A tryptophan sits in the middle of the surface we are looking at, with an aspartate and an arginine close by. The surface belongs to a Peptidase M15A C-terminal domain-containing protein, and facing it is an 89-residue minibinder.

Here is the target: MNLSPHFTLAEMTATSTGLDNTAPQNIVDALTNTASQMETVRDLLGGLPIIVNSGYRSPAVNAKVGGVPSSQHLKGQAVDFVCPKFGTPEQIARRIIASDIEFDQIIMEGTWVHISFVKGGPNRRQSLKSTPGGYAVFS

And here is the starting binder: QKVKLSEEEAEKLFSKFAKRNNLGTPDFSTDDFFKKLAEKDKDKFIELLLKYFEAVKNNDEELEKEIVREIMQFFQEVRHELGFSRFFQ

Folding the sequences together gives this model.
Amino acid sequence: MNLSPHFTLAEMTATSTGLDNTAPQNIVDALTNTASQMETVRDLLGGLPIIVNSGYRSPAVNAKVGGVPSSQHLKGQAVDFVCPKFGTPEQIARRIIASDIEFDQIIMEGTWVHISFVKGGPNRRQSLKSTPGGYAVFS
Amino acid sequence: QKVKLSEEEAEKLFSKFAKRNNLGTPDFSTDDFFKKLAEKDKDKFIELLLKYFEAVKNNDEELEKEIVREIMQFFQEVRHELGFSRFFQ
């Protein structure tokens, strides 16, 4: 099922955990907005292929991978991704931060970028980076 | 068929993968990472890396993307279990 021209439900729900990650309809609705916003991100990055590491995480998947209970992945609002042909995760995050894209949260996680979107808002444009001690402001 | 690599060989393969995919972060530094993995997890990770480079050799870009996704998903899971990353979003 295509959620948008370049993003499918299958890739937004793919998991290596072996656990059930079937998205209920309310999550499919949130993922549809997330995929639409990711099309804007893809265009910003030159239309180069985006690889989705993680989209929706069911509660079981989120626990398995060490996600926080408040993770927007649980709500279908977040994507962890890379775009190798564009650049490093840091370069990707800085390009998005420098744009007008109305994301809720962006995190430079080191080896991937986490980005989230809330349909109907509010969208904070919060920018963070992963550190050994937790999250810090990314600028 | 399973291929066995030394930790040093696995580190070089992982470094090559990371460089090719623009994943230049300290988290792909191999200090103790492979030493701490269970043998089953090492074998799985090495198998994925070898499949990735075979896809590259064959110019199979769709398979390359799929294997990158699998490697990154696997990496997220094992890093948490090994304590290399804090709880994350």
């Amino acid at each position: 099922m295509n959620l948008s021209p370049h993003f499918t439900l299958a890739e937004m729900t793919a998991t290596s955990t072996g656990l059930d990650n079937t998205a209920p309809q309310n999550i499919v609705d949130a993922l549809t907005n997330t995929a639409s916003q990711m099309e804007t991100v893809r265009d910003l990055l030159g239309g180069l292929p985006i690889i989705v590491n993680s989209g929706y995480r069911s509660p079981a998947v989120n626990a398995k991978v060490g996600g926080v209970p408040s993770s927007q992945h649980l709500k279908g609002q977040a994507v962890d991704f890379v775009c190798p042909k564009f650049g490093t995760p840091e370069q990707i995050a800085r390009r998005i931060i420098a744009s007008d894209i109305e994301f809720d949260q962006i995190i430079m996680e080191g080896t991937w970028v986490h980005i989230s979107f809330v349909k109907g808002g509010p969208n904070r444009r919060q920018s963070l980076k992963s550190t050994p001690g937790g999250y810090a402001v990314f600028s | 068929q399973k291929v066995k690599l030394s930790e040093e060989e696995a580190e070089k393969l992982f470094s090559k993968f990371a460089k090719r995919n623009n994943l230049g972060t300290p988290d792909f530094s191999t200090d103790d990472f492979f030493k701490k993995l269970a043998e089953k997890d090492k074998d799985k990770f090495i198998e994925l890396l070898l499949k990735y480079f075979e896809a590259v050799k064959n110019n199979d870009e769709e398979l390359e993307k799929e294997i990158v996704r699998e490697i990154m998903q696997f990496f997220q899971e094992v890093r948490h279990e090994l304590g290399f990353s804090r709880f994350f979003q």

All structures and binding effects come from computation, and none is measured.

The binder lays its fourth helix across that tryptophan, W112, and its neighbors D80 and R57. The loop after the binder's first helix runs past target P84 and T111, while the tail reaches target G66 and Y135. Each step makes changes to the best binder so far, which I call the reference.

Step one is F75->Q/S85->H/F87->G, after which the binder is predicted to gain affinity over the starting design. In helix 4, F75 only grazes target T111, whereas glutamine hydrogen-bonds to it. In the tail, S85 has no lasting partner, but histidine bonds to target S130 and rests against Y135. Glycine at 87 gives up the packing on target G66. The new polar contacts plausibly help, though we cannot divide the credit. All three changes enter the reference.

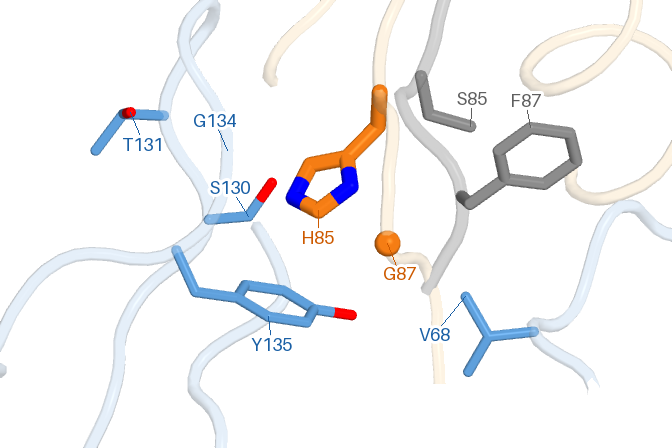
F87->G/S85->H near target V68, S130 and Y135, with old side chains gray, new ones orange and target residues blue. In every panel, a dashed line is a polar contact in that particular model; the text counts only contacts that most of the models share.

Here's my read on step two, Q76->R/Q89->P: probably a loss in modelled affinity. Q76, in helix 4, lies against target W112. Arginine keeps that contact and forms a salt bridge with target D80, but also brings its positive charge near R57, which may cancel the benefit. At the tail's tip, proline loses a backbone hydrogen bond to target Y135. We keep the reference.

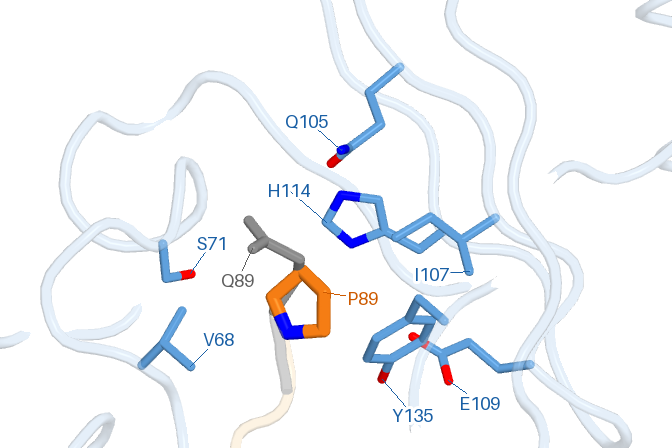
Q89->P beside target I107, H114 and Y135.

With H80->F/Q89->P in place for step three, predicted binding is stronger than for the reference. Position 80, in helix 4, touches target V65 and G66 with either ring, and the less polar phenylalanine may better suit a valine and a glycine. Proline retains the backbone bond to target R57 and the packing on I107 and Y135. Since step two shares this proline, the comparison points to positions 76 and 80 as the difference. Both changes are carried forward.

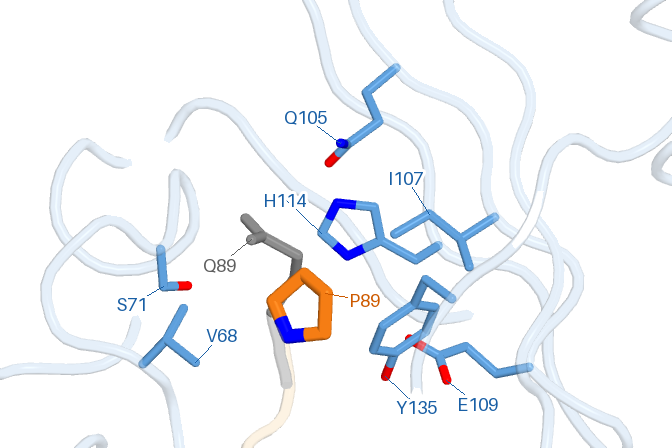
Q89->P among target Q105, I107 and Y135.

Step four is Q76->R/E77->L, and basically it pushes predicted binding sharply downward. Arginine again meets both target D80 and R57. Next door, leucine still touches target K64 but cannot replace the glutamate's salt bridge to it. I infer that charge matching suffers in two places, and neither change stays.

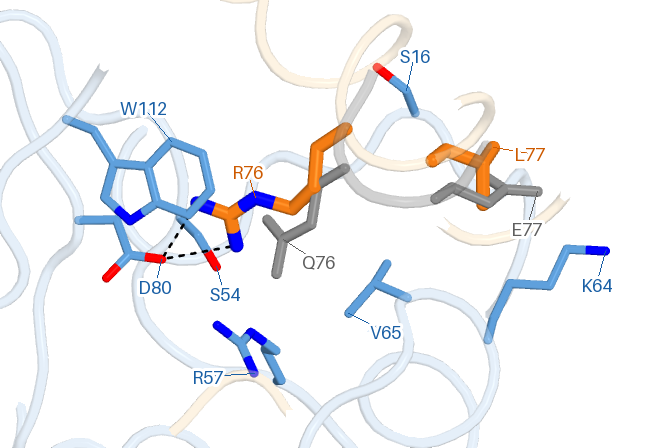
Q76->R/E77->L with target R57, K64, D80 and W112.

Step five brings D27->S/Q76->R; the binder is now expected to bind far less readily. In the binder's loop, D27 sits on target G110 and hydrogen-bonds to S130, despite the like charge of E109 nearby. The shorter serine hardly reaches this patch, and R76 again lies near target R57. Either could contribute, and the reference stands.

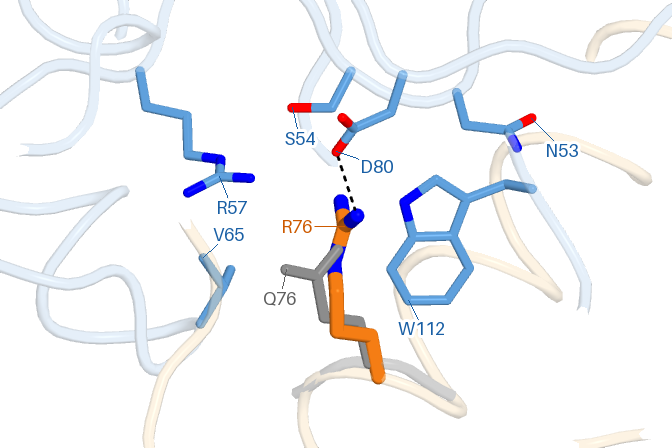
Q76->R facing target R57, D80 and W112.

After step six, T25->S/V68->I/M72->L, we expect a large loss in affinity. Loop position 25 remains marginal, and 68, in helix 4, still contacts target I51. Leucine at 72 keeps target N53 but trades T111 for V82, while binder L23 and P26 also leave T111. Looser packing around that threonine may be the cost, and we discard the set.

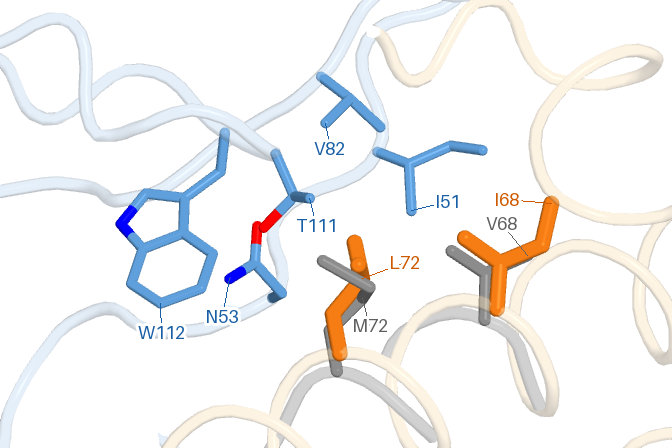
V68->I/M72->L near target I51, N53, V82 and T111.

My read on step seven, T25->S/K65->N, is probably a steep fall in computed affinity. Serine loses the threonine's faint contact with target G110 and T111, while asparagine, in helix 4, touches I51 as lysine does. Those local differences explain little, although binder L23 also leaves target V82 and T111, suggesting a shifted loop. The reference holds.

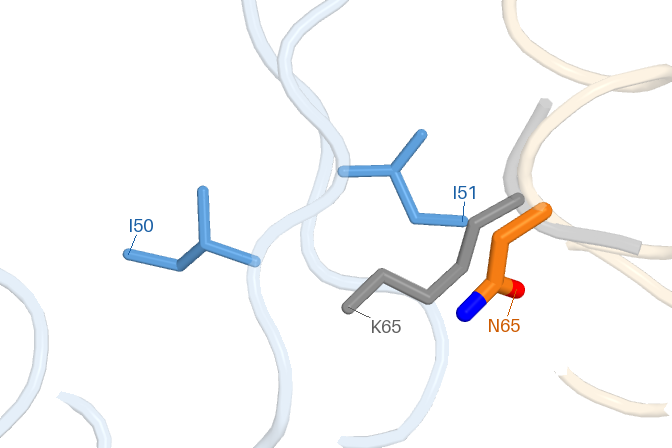
K65->N alongside target I50 and I51.

With T25->S/Q76->R as step eight, modelled binding is much weaker than for the reference. Serine makes no stable contact, binder L23 again lets go, and arginine has the same mixed neighbors, target D80 and R57. The branched threonine may help shape the loop, but this pair cannot establish that. Neither change is kept.

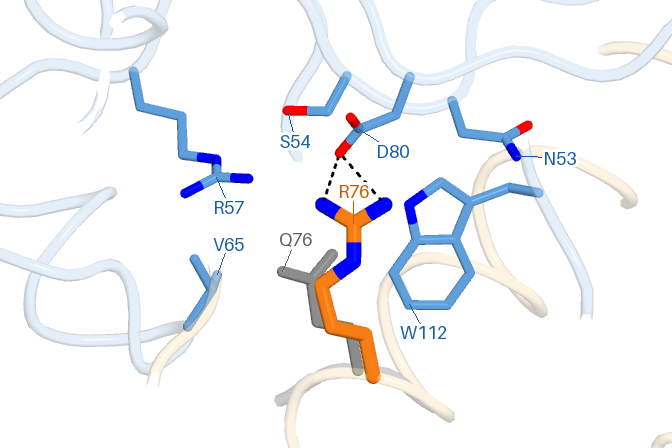
Q76->R amid target S54, R57, D80 and W112.

Basically, step nine, F45->L/K65->N/E77->L, drives expected binding far downward. Position 45, in helix 3, is off the interface with either residue, so any effect there is presumably indirect. N65 still meets target I51. L77 touches target K64 and V65 but forfeits the salt bridge, the clearest chemical loss here. We stay with the reference.

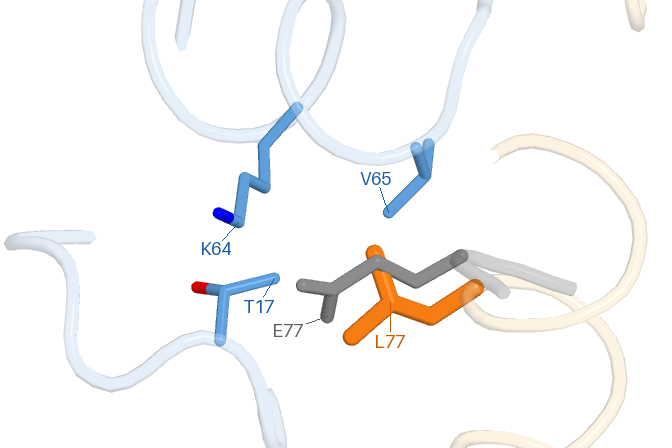
E77->L next to target T17, K64 and V65.

Step ten introduces E70->K/M72->Y/F74->I, all in helix 4; the binder is predicted to engage much less readily. Lysine settles against target S16, while position 74 loses its light touch there. Tyrosine leaves target T111, reaches S54 and W112, and hydrogen-bonds to D80. Yet binder L23 and P26 lose packing, so perhaps the bulky ring gains its contacts at the loop's expense. The set is dropped.

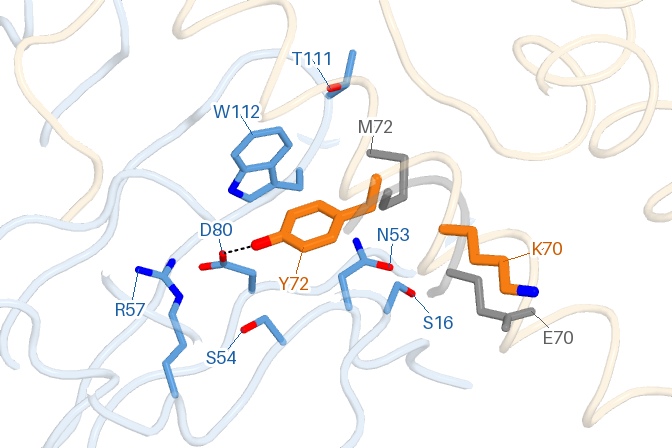
E70->K/M72->Y with target S16, N53, D80 and W112.

After K65->N/Q76->R, step eleven, the predicted affinity falls well below the reference. Position 65 stays on target I51, and arginine repeats its salt bridge to D80 close to R57. Binder R69 also loses target E11. Once more the added salt bridge brings no net benefit, and we leave both changes behind.

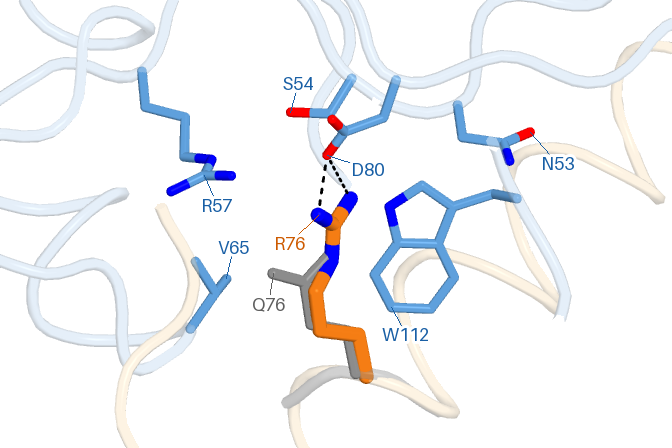
Q76->R surrounded by target N53, R57, D80 and W112.

For step twelve, N21->S/N22->S, my read is probably a large loss in predicted affinity. Position 21, ending helix 1, is peripheral either way. N22 hydrogen-bonds to the backbone of target P84 and nestles against P84, G87 and T88. Serine preserves the bond but packs only against G87, so the asparagine's extra bulk may matter. The reference is unchanged.

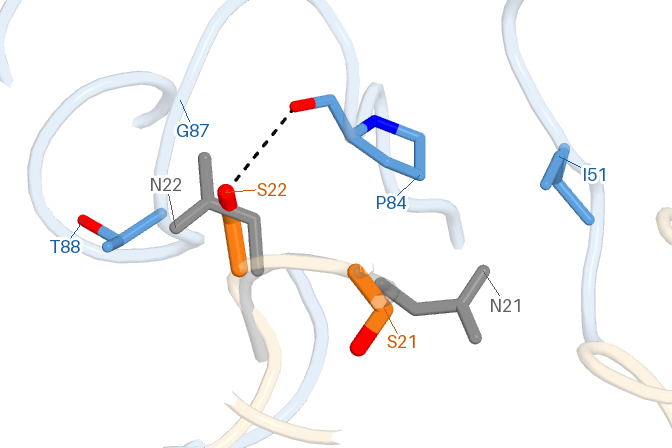
N21->S/N22->S near target P84, G87 and T88.

With F88->I/P89->Q in place at step thirteen, computed binding is weaker. Isoleucine keeps the tail's backbone bonds to target G66 and V68 but loses the ring's contact with W112. The restored glutamine recovers its backbone bond to target Y135. I suspect the missing aromatic contact, though removing the rigid proline could also count. F88 and P89 stay.

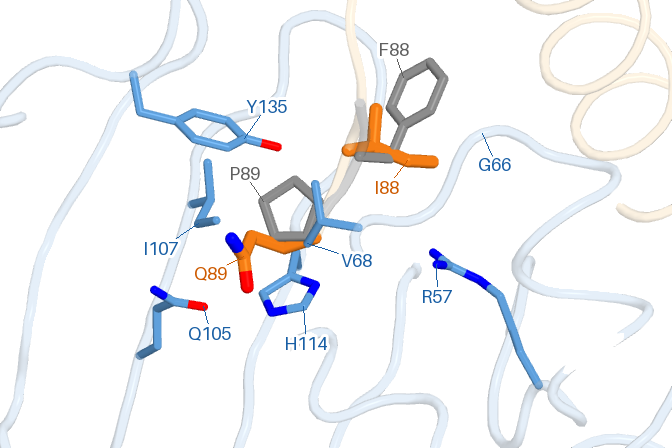
F88->I/P89->Q beside target R57, G66, V68 and Y135.

Step fourteen, P26->L/D27->F, basically sends modelled binding a long way down. P26 rests on target T111, whereas leucine finds no regular partner. Phenylalanine at 27 takes up T111 but abandons target G110 and S130. Removing the charge near target E109 does not rescue the pair, perhaps because the loop's shape and hydrogen bond matter more. We keep neither.

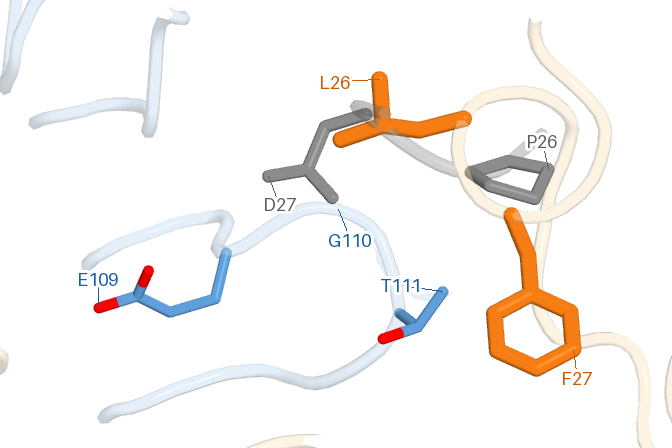
P26->L/D27->F along target E109, G110 and T111.

Step fifteen makes R69->S/Q76->S; the binder is now expected to bind far less readily. R69, in helix 4, spreads across target E11, A14 and N53, and serine retains only its hydrogen bond to the V52 backbone. S76 scarcely reaches target W112. Both serines appear too short to cover this surface, and the reference remains.

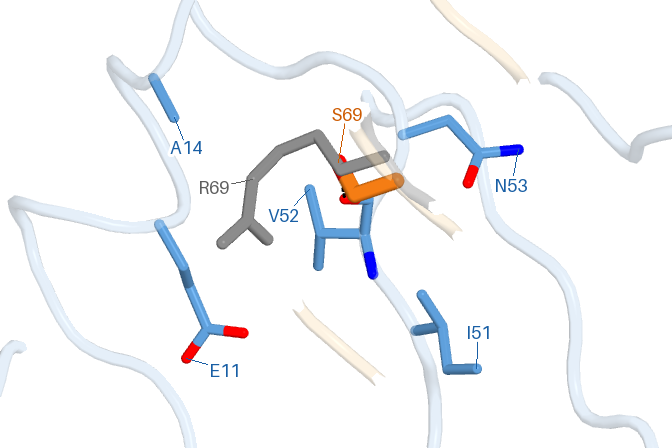
R69->S facing target E11, A14, V52 and N53.

After step sixteen, D27->S/M72->L/Q76->R, the prediction is a large loss in affinity. Serine detaches from target G110 and S130, and leucine again exchanges T111 for V82. Arginine adds a hydrogen bond to target S54 alongside its D80 salt bridge, but remains near R57, which loses its bond to binder P89. Several disturbances may be adding up, and these changes are set aside.

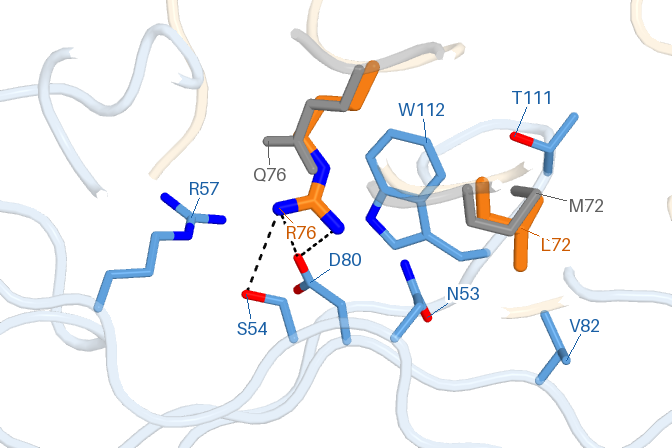
M72->L/Q76->R among target S54, R57, D80, V82 and W112.

The best design is therefore the reference from step three, carrying F75->Q/H80->F/S85->H/F87->G/Q89->P. It is predicted to bind far better than the start, and its interface is modelled with confidence.

Here is its sequence: QKVKLSEEEAEKLFSKFAKRNNLGTPDFSTDDFFKKLAEKDKDKFIELLLKYFEAVKNNDEELEKEIVREIMQFQQEVRFELGFHRGFP

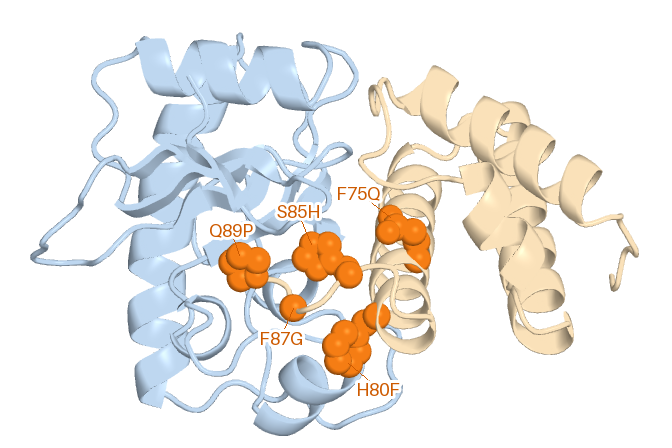
The whole final complex, with the target pale blue, the binder pale orange and side chains that differ from the start as orange spheres.

So what does this target want? Along binder helix 4, the predictions favor long side chains: R69 across target E11 and A14, Q73 bonding to the target backbone, and M72 between target N53 and T111. They favor neutral Q76 on target W112, acidic E77 opposite target K64, and nonpolar F80 over target V65 and G66.

In the binder's tail, they favor H85 bonding to target Y135, glycine at 87, aromatic F88 against target W112, and P89 on target I107. In the binder's loop, they favor keeping N22 and D27 for hydrogen bonds, with L23 and P26 packed around target T111.

Because the changes come in groups, these individual preferences remain inferences. Still, the predictions argue against combinations that put arginine at 76, remove the acid at 77, shorten N22 or R69, replace M72 with leucine or tyrosine, or draw the loop away from the target.